Interviewer: The target is the bacterial exodeoxyribonuclease 7 small subunit: MSKEISSLSYEQARDELQEVVQQLEQQNVSLESSMALWERGEALAKHCEEWLSGARKKLDKASKERQTK

The starting minibinder is: SEEEILKPLKEFKKLMRELIKTFKLEAEVDDDEDSSEEDKAAILKLAKAAIKKLLKASLSIRKAIMDQFGDSDSDDDDDKKDD

Designer: Every structure and binding outcome here is predicted, not measured.

Interviewer: The first design makes Lys13→Gly/Ser58→Tyr in the binder. Lys13 lies against the target's Leu24 and Glu25, and Ser58 hydrogen-bonds to its Trp38 and Glu42. What happens?

Designer: It ranks far worse than the start, with no reliable placement on the target. Glycine may loosen the first helix, and tyrosine may be too bulky for serine's spot.

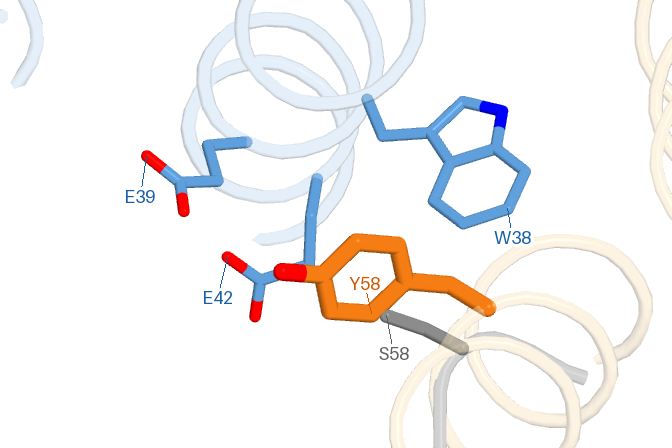
Binder Ser58→Tyr near target Trp38, Glu39 and Glu42, with the old side chain gray, the new one orange and target residues blue. Each close-up shows one of several predicted models, with close polar atoms joined by dashes; only those that persist from model to model count as bonds in the text.

Interviewer: What about Phe12→Met/Ala41→Glu? Phe12 rests on the target's Leu24 and Trp38, while Ala41 has no consistent partner.

Designer: Predicted binding is much worse, and the model finds no trustworthy complex. Losing a flat ring beside the target's tryptophan could be responsible, though the added charge might matter too. The start remains the current lead.

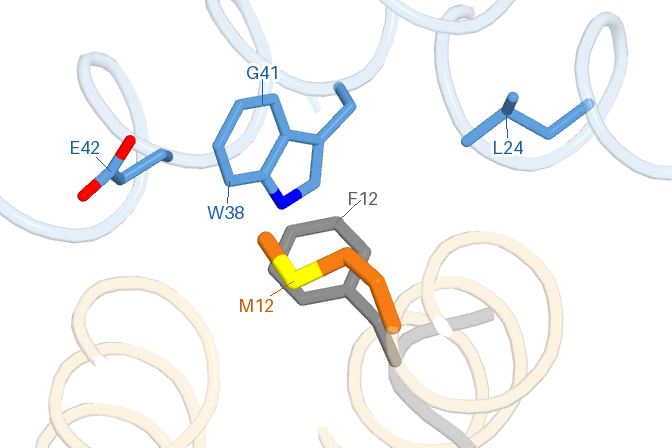
Binder Phe12→Met with target Leu24, Trp38, Gly41 and Glu42.

Interviewer: Next is Glu2→Lys/Glu26→Gln/Lys45→Asp/Lys52→Arg. On the target, Glu2 touches Leu31, Glu26 hydrogen-bonds to Tyr10 and pairs with Arg14, and Lys52 grazes Glu49. Lys45 has no lasting contact.

Designer: This ranks better and becomes the current lead. Asp45 and Arg52 form salt bridges with the target's Arg56 and Glu49. Gln26 hydrogen-bonds to target Tyr10 and Arg14, while Lys2 only brushes Leu31. Better charge matching along the second helix is a plausible reason, though no mutation is isolated.

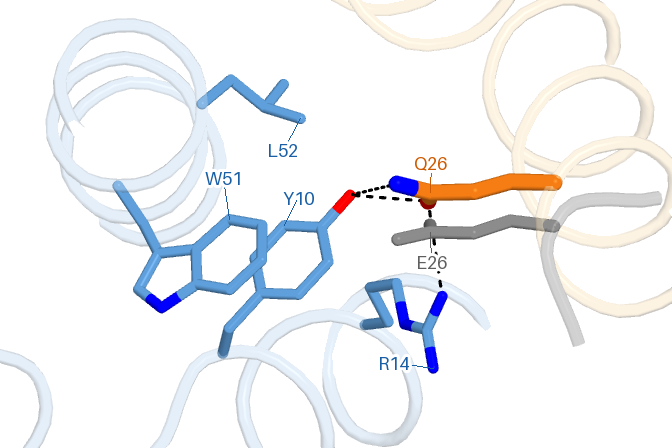
Binder Glu26→Gln with target Tyr10, Arg14, Trp51 and Leu52.

Interviewer: And Phe23→Tyr/Arg52→Gln/Ser58→Ala/Phe69→Met? Phe23 sits among the target's Tyr10, Arg14, Leu17 and Cys48. Arg52 pairs with target Glu49, Ser58 bonds to Trp38 and Glu42, and Phe69 touches Met35.

Designer: The design ranks far lower, with no dependable binding arrangement. It removes the groups behind a salt bridge and serine's hydrogen bonds, and adds a hydroxyl at a partly greasy site. Any of these could contribute.

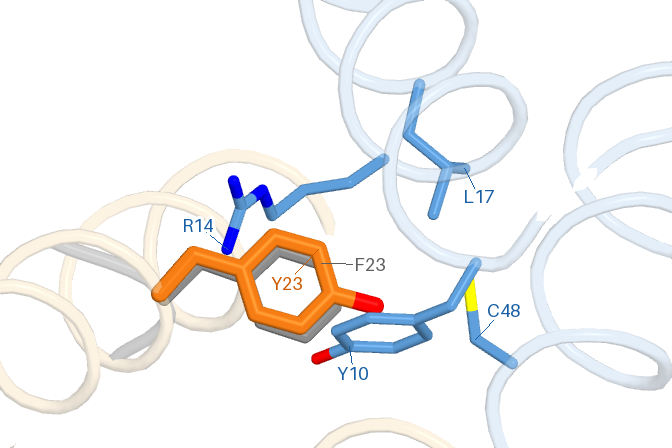
Binder Phe23→Tyr with target Tyr10, Arg14, Leu17 and Cys48.

Interviewer: How does Leu6→Tyr/Leu9→Arg/Ile20→Leu/Leu55→His fare? Leu6 skims the target's Leu31, and Leu9 its Ser34 and Trp38. Ile20 meets target Leu17 and Gln18, and Leu55 meets Lys46.

Designer: It is predicted to bind far worse. Arg9 and His55 gain hydrogen bonds to the target's Ser34 and Glu42, but Tyr6 finds no regular partner and Leu20 trades target Leu17 for Val21. Binder Ser58 and Arg62 also lose their hold on target Trp38. The new polar bonds apparently cannot make up for the disturbed packing.

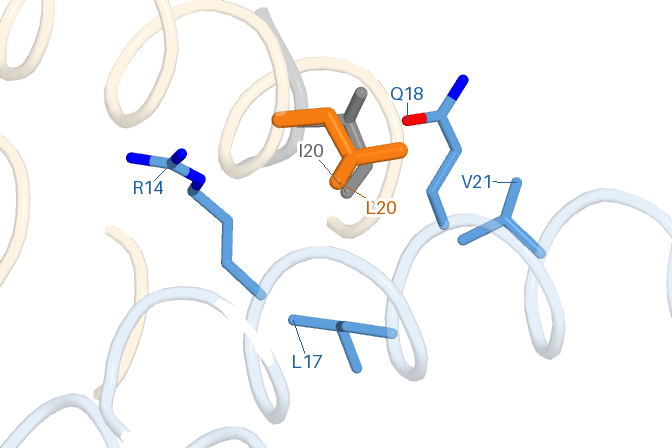
Binder Ile20→Leu with target Arg14, Leu17, Gln18 and Val21.

Interviewer: Then comes Lys2→Glu/Ile51→Phe. Lys2 is just within reach of the target's Leu31, and Ile51 nestles against its Ala45, Cys48 and Glu49.

Designer: That ranks worse. Glu2 rests on target Leu31, and Phe51 reaches further, to Leu17 and Leu52. However, binder Ile20 loses target Leu17, and binder Phe23 loses Tyr10 and Cys48. The larger ring may be crowding its neighbors off the target.

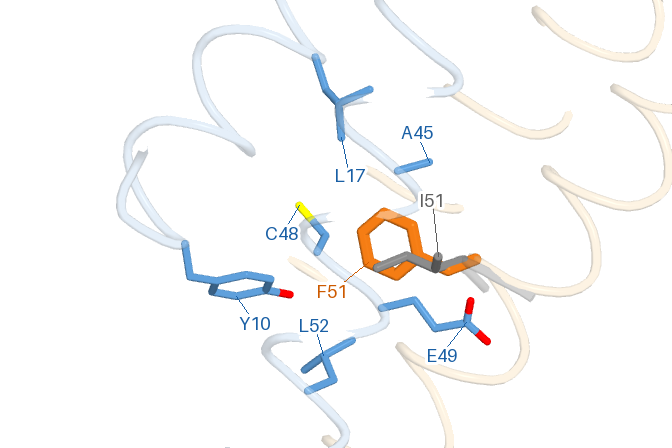
Binder Ile51→Phe with target Tyr10, Leu17, Ala45, Cys48, Glu49 and Leu52.

Interviewer: What of Leu6→Val/Leu9→Glu/Phe12→His/Lys48→Arg? The leucines lightly touch the target's Leu31, Ser34 and Trp38. Phe12 lies on its Trp38 and Gly41, and Lys48 on its Leu52.

Designer: The ranking is far lower, and no credible complex emerges. Glutamate and histidine bring polar groups to the hydrophobic surface around target Trp38, which is one likely cost.

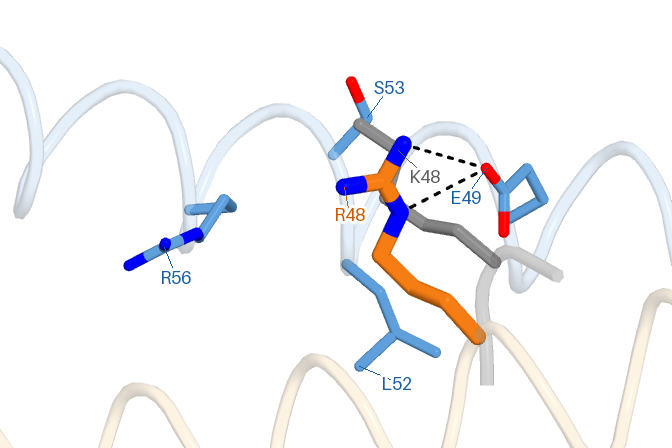
Binder Lys48→Arg with target Glu49, Leu52, Ser53 and Arg56.

Interviewer: Consider Leu9→Thr/Lys13→Arg/Met16→Leu/Gln26→Glu. Leu9 grazes the target's Ser34 and Trp38, and Lys13 meets its Leu24. Met16 covers target Leu17, Val20 and Val21, while Gln26 bonds to Tyr10 and Arg14.

Designer: This one is predicted to bind much worse. Leu16 keeps methionine's partners, and Arg13 bonds to the backbone of target Leu24. But Thr9 drops out of contact, Glu26 keeps only target Tyr10, and binder Asp45 loses packing against target Arg56. Those losses may outweigh the new bond.

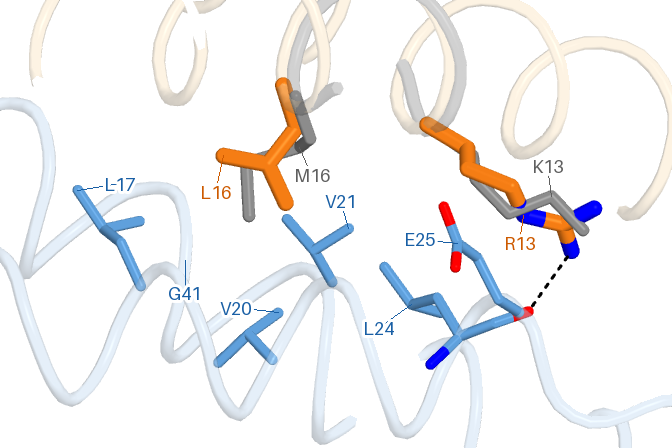
Binder Met16→Leu and Lys13→Arg with target Leu17, Val20, Val21, Leu24, Glu25 and Gly41.

Interviewer: And Phe23→Met/Glu37→Ile/Leu44→Ile? Phe23 occupies the site by target Tyr10, Arg14, Leu17 and Cys48. Glu37 pairs with the target's Arg66, and Leu44 touches its Ala55 and Arg56.

Designer: It ranks higher and takes over as the current lead. Met23 keeps the ring's partners, Ile37 settles against target Leu59, Ala62 and Ser63, and Ile44 adds target Leu52. Binder Glu38 now pairs with target Arg66, and binder Lys24 bonds to target Gln18. Broader hydrophobic cover of the target's last helix probably helps.

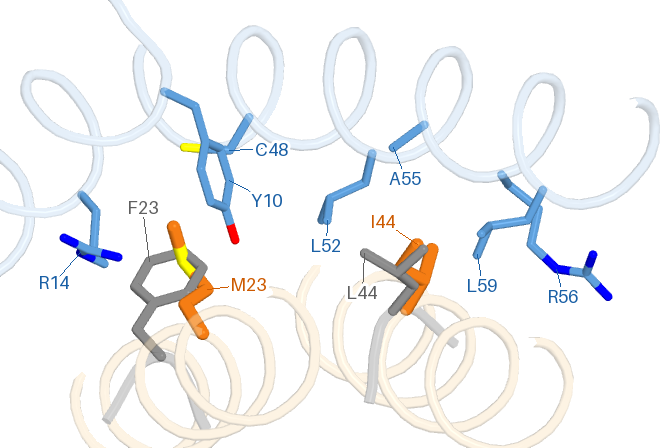
Binder Phe23→Met and Leu44→Ile with target Tyr10, Arg14, Cys48, Leu52, Ala55, Arg56 and Leu59.

Interviewer: Now Lys13→Phe/Lys24→Asn, where Lys13 leans on the target's Leu24 and Lys24 hydrogen-bonds to its Gln18?

Designer: The ranking is essentially unchanged, so the current lead stays. Phe13 still meets target Leu24, and Asn24 bonds to target Arg14 instead. Binder Glu38 loses its salt bridge, but overall this looks like an even exchange.

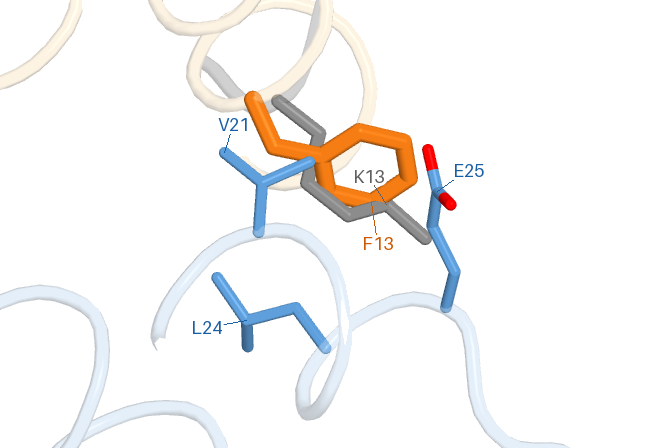
Binder Lys13→Phe with target Val21, Leu24 and Glu25.

Interviewer: What does Ile44→Phe/Ile61→Leu do? Ile44 contacts the target's Leu52, Ala55 and Arg56, and Ile61 its Trp38.

Designer: Predicted binding is worse. Phe44 adds target Trp51 and Leu59, and Leu61 adds Met35. Yet binder Lys24 and Lys48 lose their hydrogen bonds to target Gln18 and Ser53, and binder Gln26 leaves target Leu52. Extra bulk may wedge that region apart.

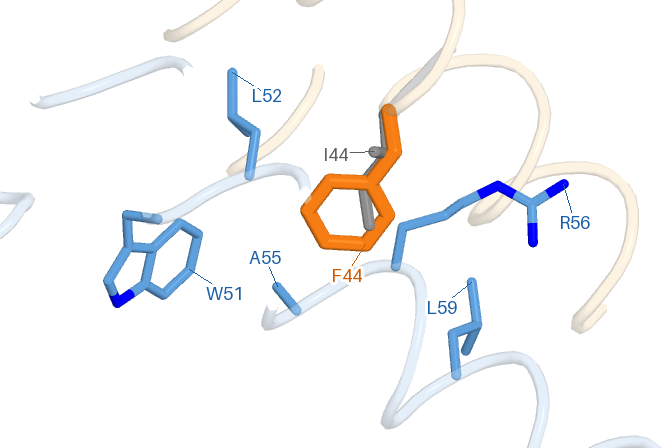
Binder Ile44→Phe with target Trp51, Leu52, Ala55, Arg56 and Leu59.

Interviewer: How about Asp45→Tyr/Arg62→Ser? Asp45 forms a salt bridge with the target's Arg56. Arg62 forms one with its Glu42 and lies along its Trp38.

Designer: It ranks far worse. Tyr45 makes no sustained contact, and Ser62 keeps only target Trp38. Both salt bridges vanish, as does binder Glu38's with target Arg66, so lost charge pairing is the likely cause.

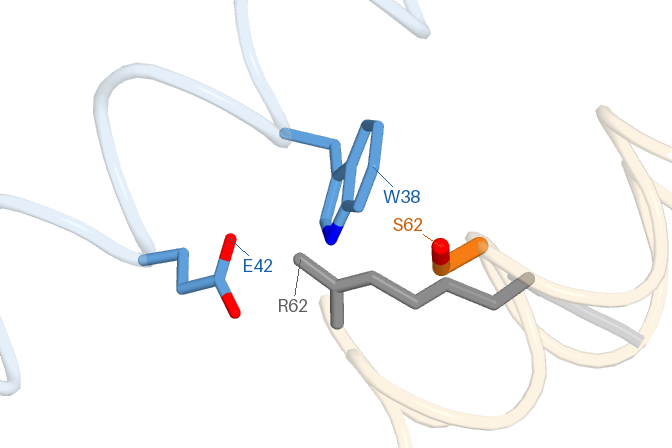
Binder Arg62→Ser with target Trp38 and Glu42.

Interviewer: Next, Met16→Gln/Ile20→Arg/Asp45→Leu. Met16 covers the target's Leu17, Val20 and Val21, Ile20 meets its Leu17 and Gln18, and Asp45 pairs with its Arg56.

Designer: This ranks much lower, and the binder's position becomes uncertain. Polar side chains now face a greasy stretch while leucine replaces a paired charge, so the chemistry seems mismatched in both places.

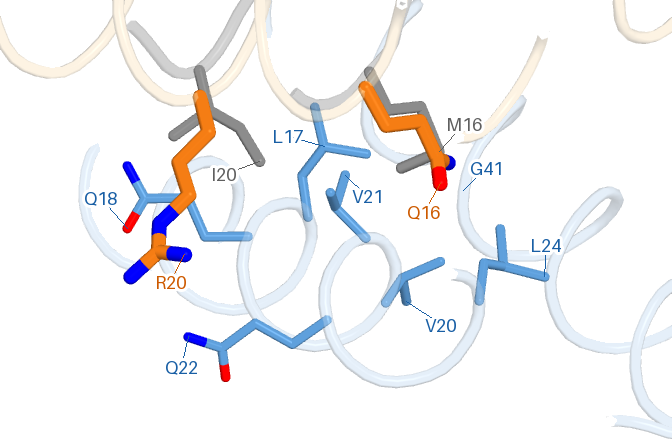
Binder Met16→Gln and Ile20→Arg with target Leu17, Gln18, Val20, Val21, Gln22, Leu24 and Gly41.

Interviewer: And Leu6→Arg/Lys13→Thr? Leu6 makes glancing contact with the target's Leu31, and Lys13 rests on its Leu24.

Designer: The pair is predicted to bind better, making it the current lead. Arg6 lies along target Leu31 and hydrogen-bonds to the backbone of Val29, in a loop. Thr13 touches target Glu25, and binder Lys2 settles onto target Leu31. Arginine's long stem and polar tip may suit this edge, though threonine could share the credit.

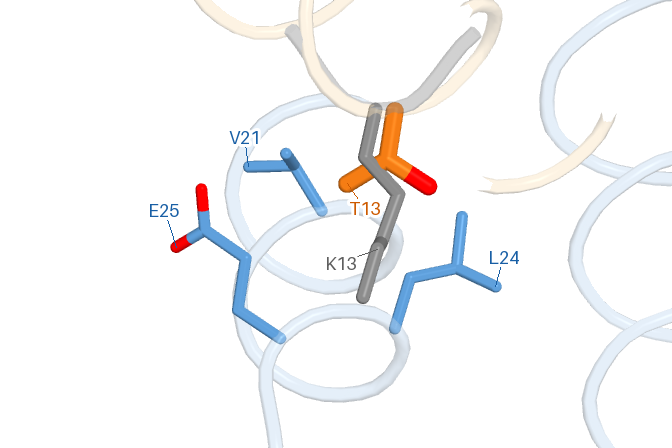
Binder Lys13→Thr with target Val21, Leu24 and Glu25.

Interviewer: What happens with Leu9→Pro/Met23→Gly/Ala41→Val? On the target, Leu9 touches Ser34 and Trp38, Met23 sits among Tyr10, Arg14, Leu17 and Cys48, and Ala41 meets Arg56.

Designer: The design ranks far lower, and the binder shifts. Val41 adds target Leu59, but Pro9 loses contact and Gly23 only brushes target Arg14. Binder Lys2 and Arg6 come away from target Leu31. Proline and glycine probably destabilize the first helix as well as stripping away its packing.

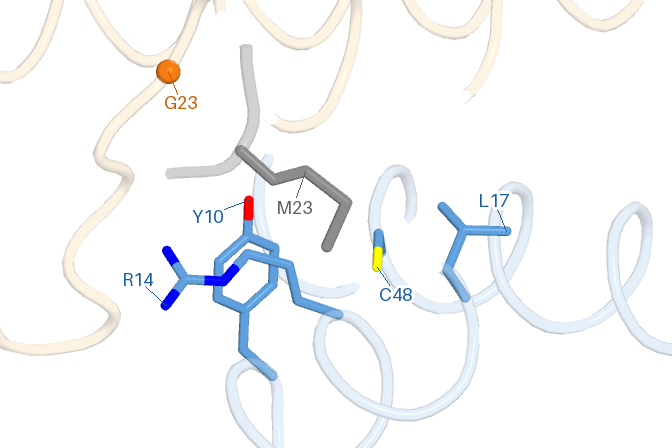
Binder Met23→Gly with target Tyr10, Arg14, Leu17 and Cys48.

Interviewer: And Met16→Leu/Gly70→Ala? Met16 lies over the target's Leu17, Val20 and Val21, while Gly70 has no stable contact.

Designer: It ranks better and becomes the current lead. Leu16 keeps the same partners, and binder Phe12 gains target Leu24 and Gly41. Ala70 stays off the target but may steady the helix. Leu16 also appeared in a design that ranked far worse, which suggests its companions were the trouble there.

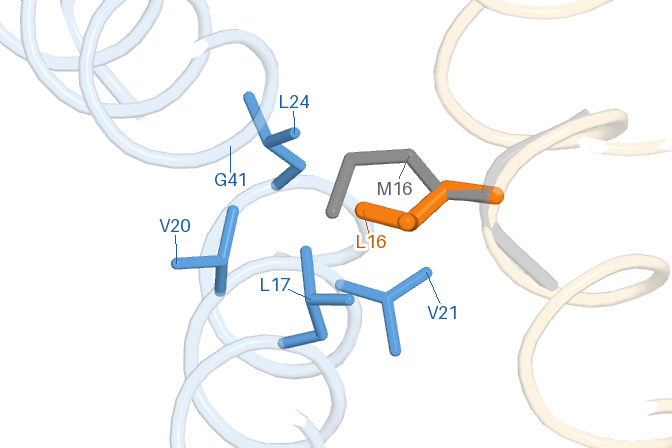
Binder Met16→Leu with target Leu17, Val20, Val21, Leu24 and Gly41.

Interviewer: Which design is best overall?

Designer: That last one, which ranks far better than the start and has a confidently predicted interface: SKEEIRKPLKEFTKLLRELIKTMKLQAEVDDDEDSSIEDKAAIIDLAKAAIRKLLKASLSIRKAIMDQFADSDSDDDDDKKDD

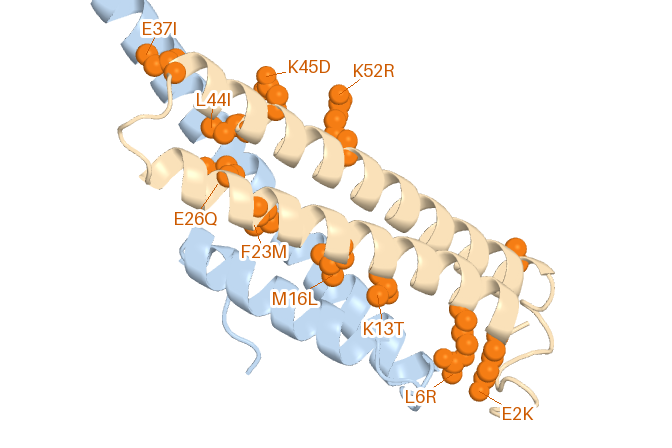
The final complex, with the target pale blue, the binder pale orange and side chains that differ from the start as orange spheres.

Interviewer: So what does this target want from a binder?

Designer: The predictions favor two intact helices with a hydrophobic contact face, although the mutations came in groups, so individual roles are inferred. On the first helix, Leu9 and Phe12 cover the target's Trp38, Leu16 and Ile20 its Leu17 and Val21, and Met23 the site by its Tyr10 and Cys48. On the second, medium-sized aliphatic side chains fit: Ile37, Ile44 and Ile51 follow the target from Leu59 back to Ala45, and Ile61 and Ile65 flank its Trp38.

Around that core, the predictions favor matched polar partners: binder Asp45 for target Arg56, Arg62 and a small Ser58 for target Glu42, Arg17 for target Glu25, Gln26 for target Tyr10, and Arg6 for the backbone of target Val29. Binder position 13 accepts varied side chains.

They disfavor polar replacements at binder positions 9, 12, 16 and 20, aromatic bulk at 44, 51 and 58, new glycine or proline in the first helix, and giving up the salt bridges at 45 and 62.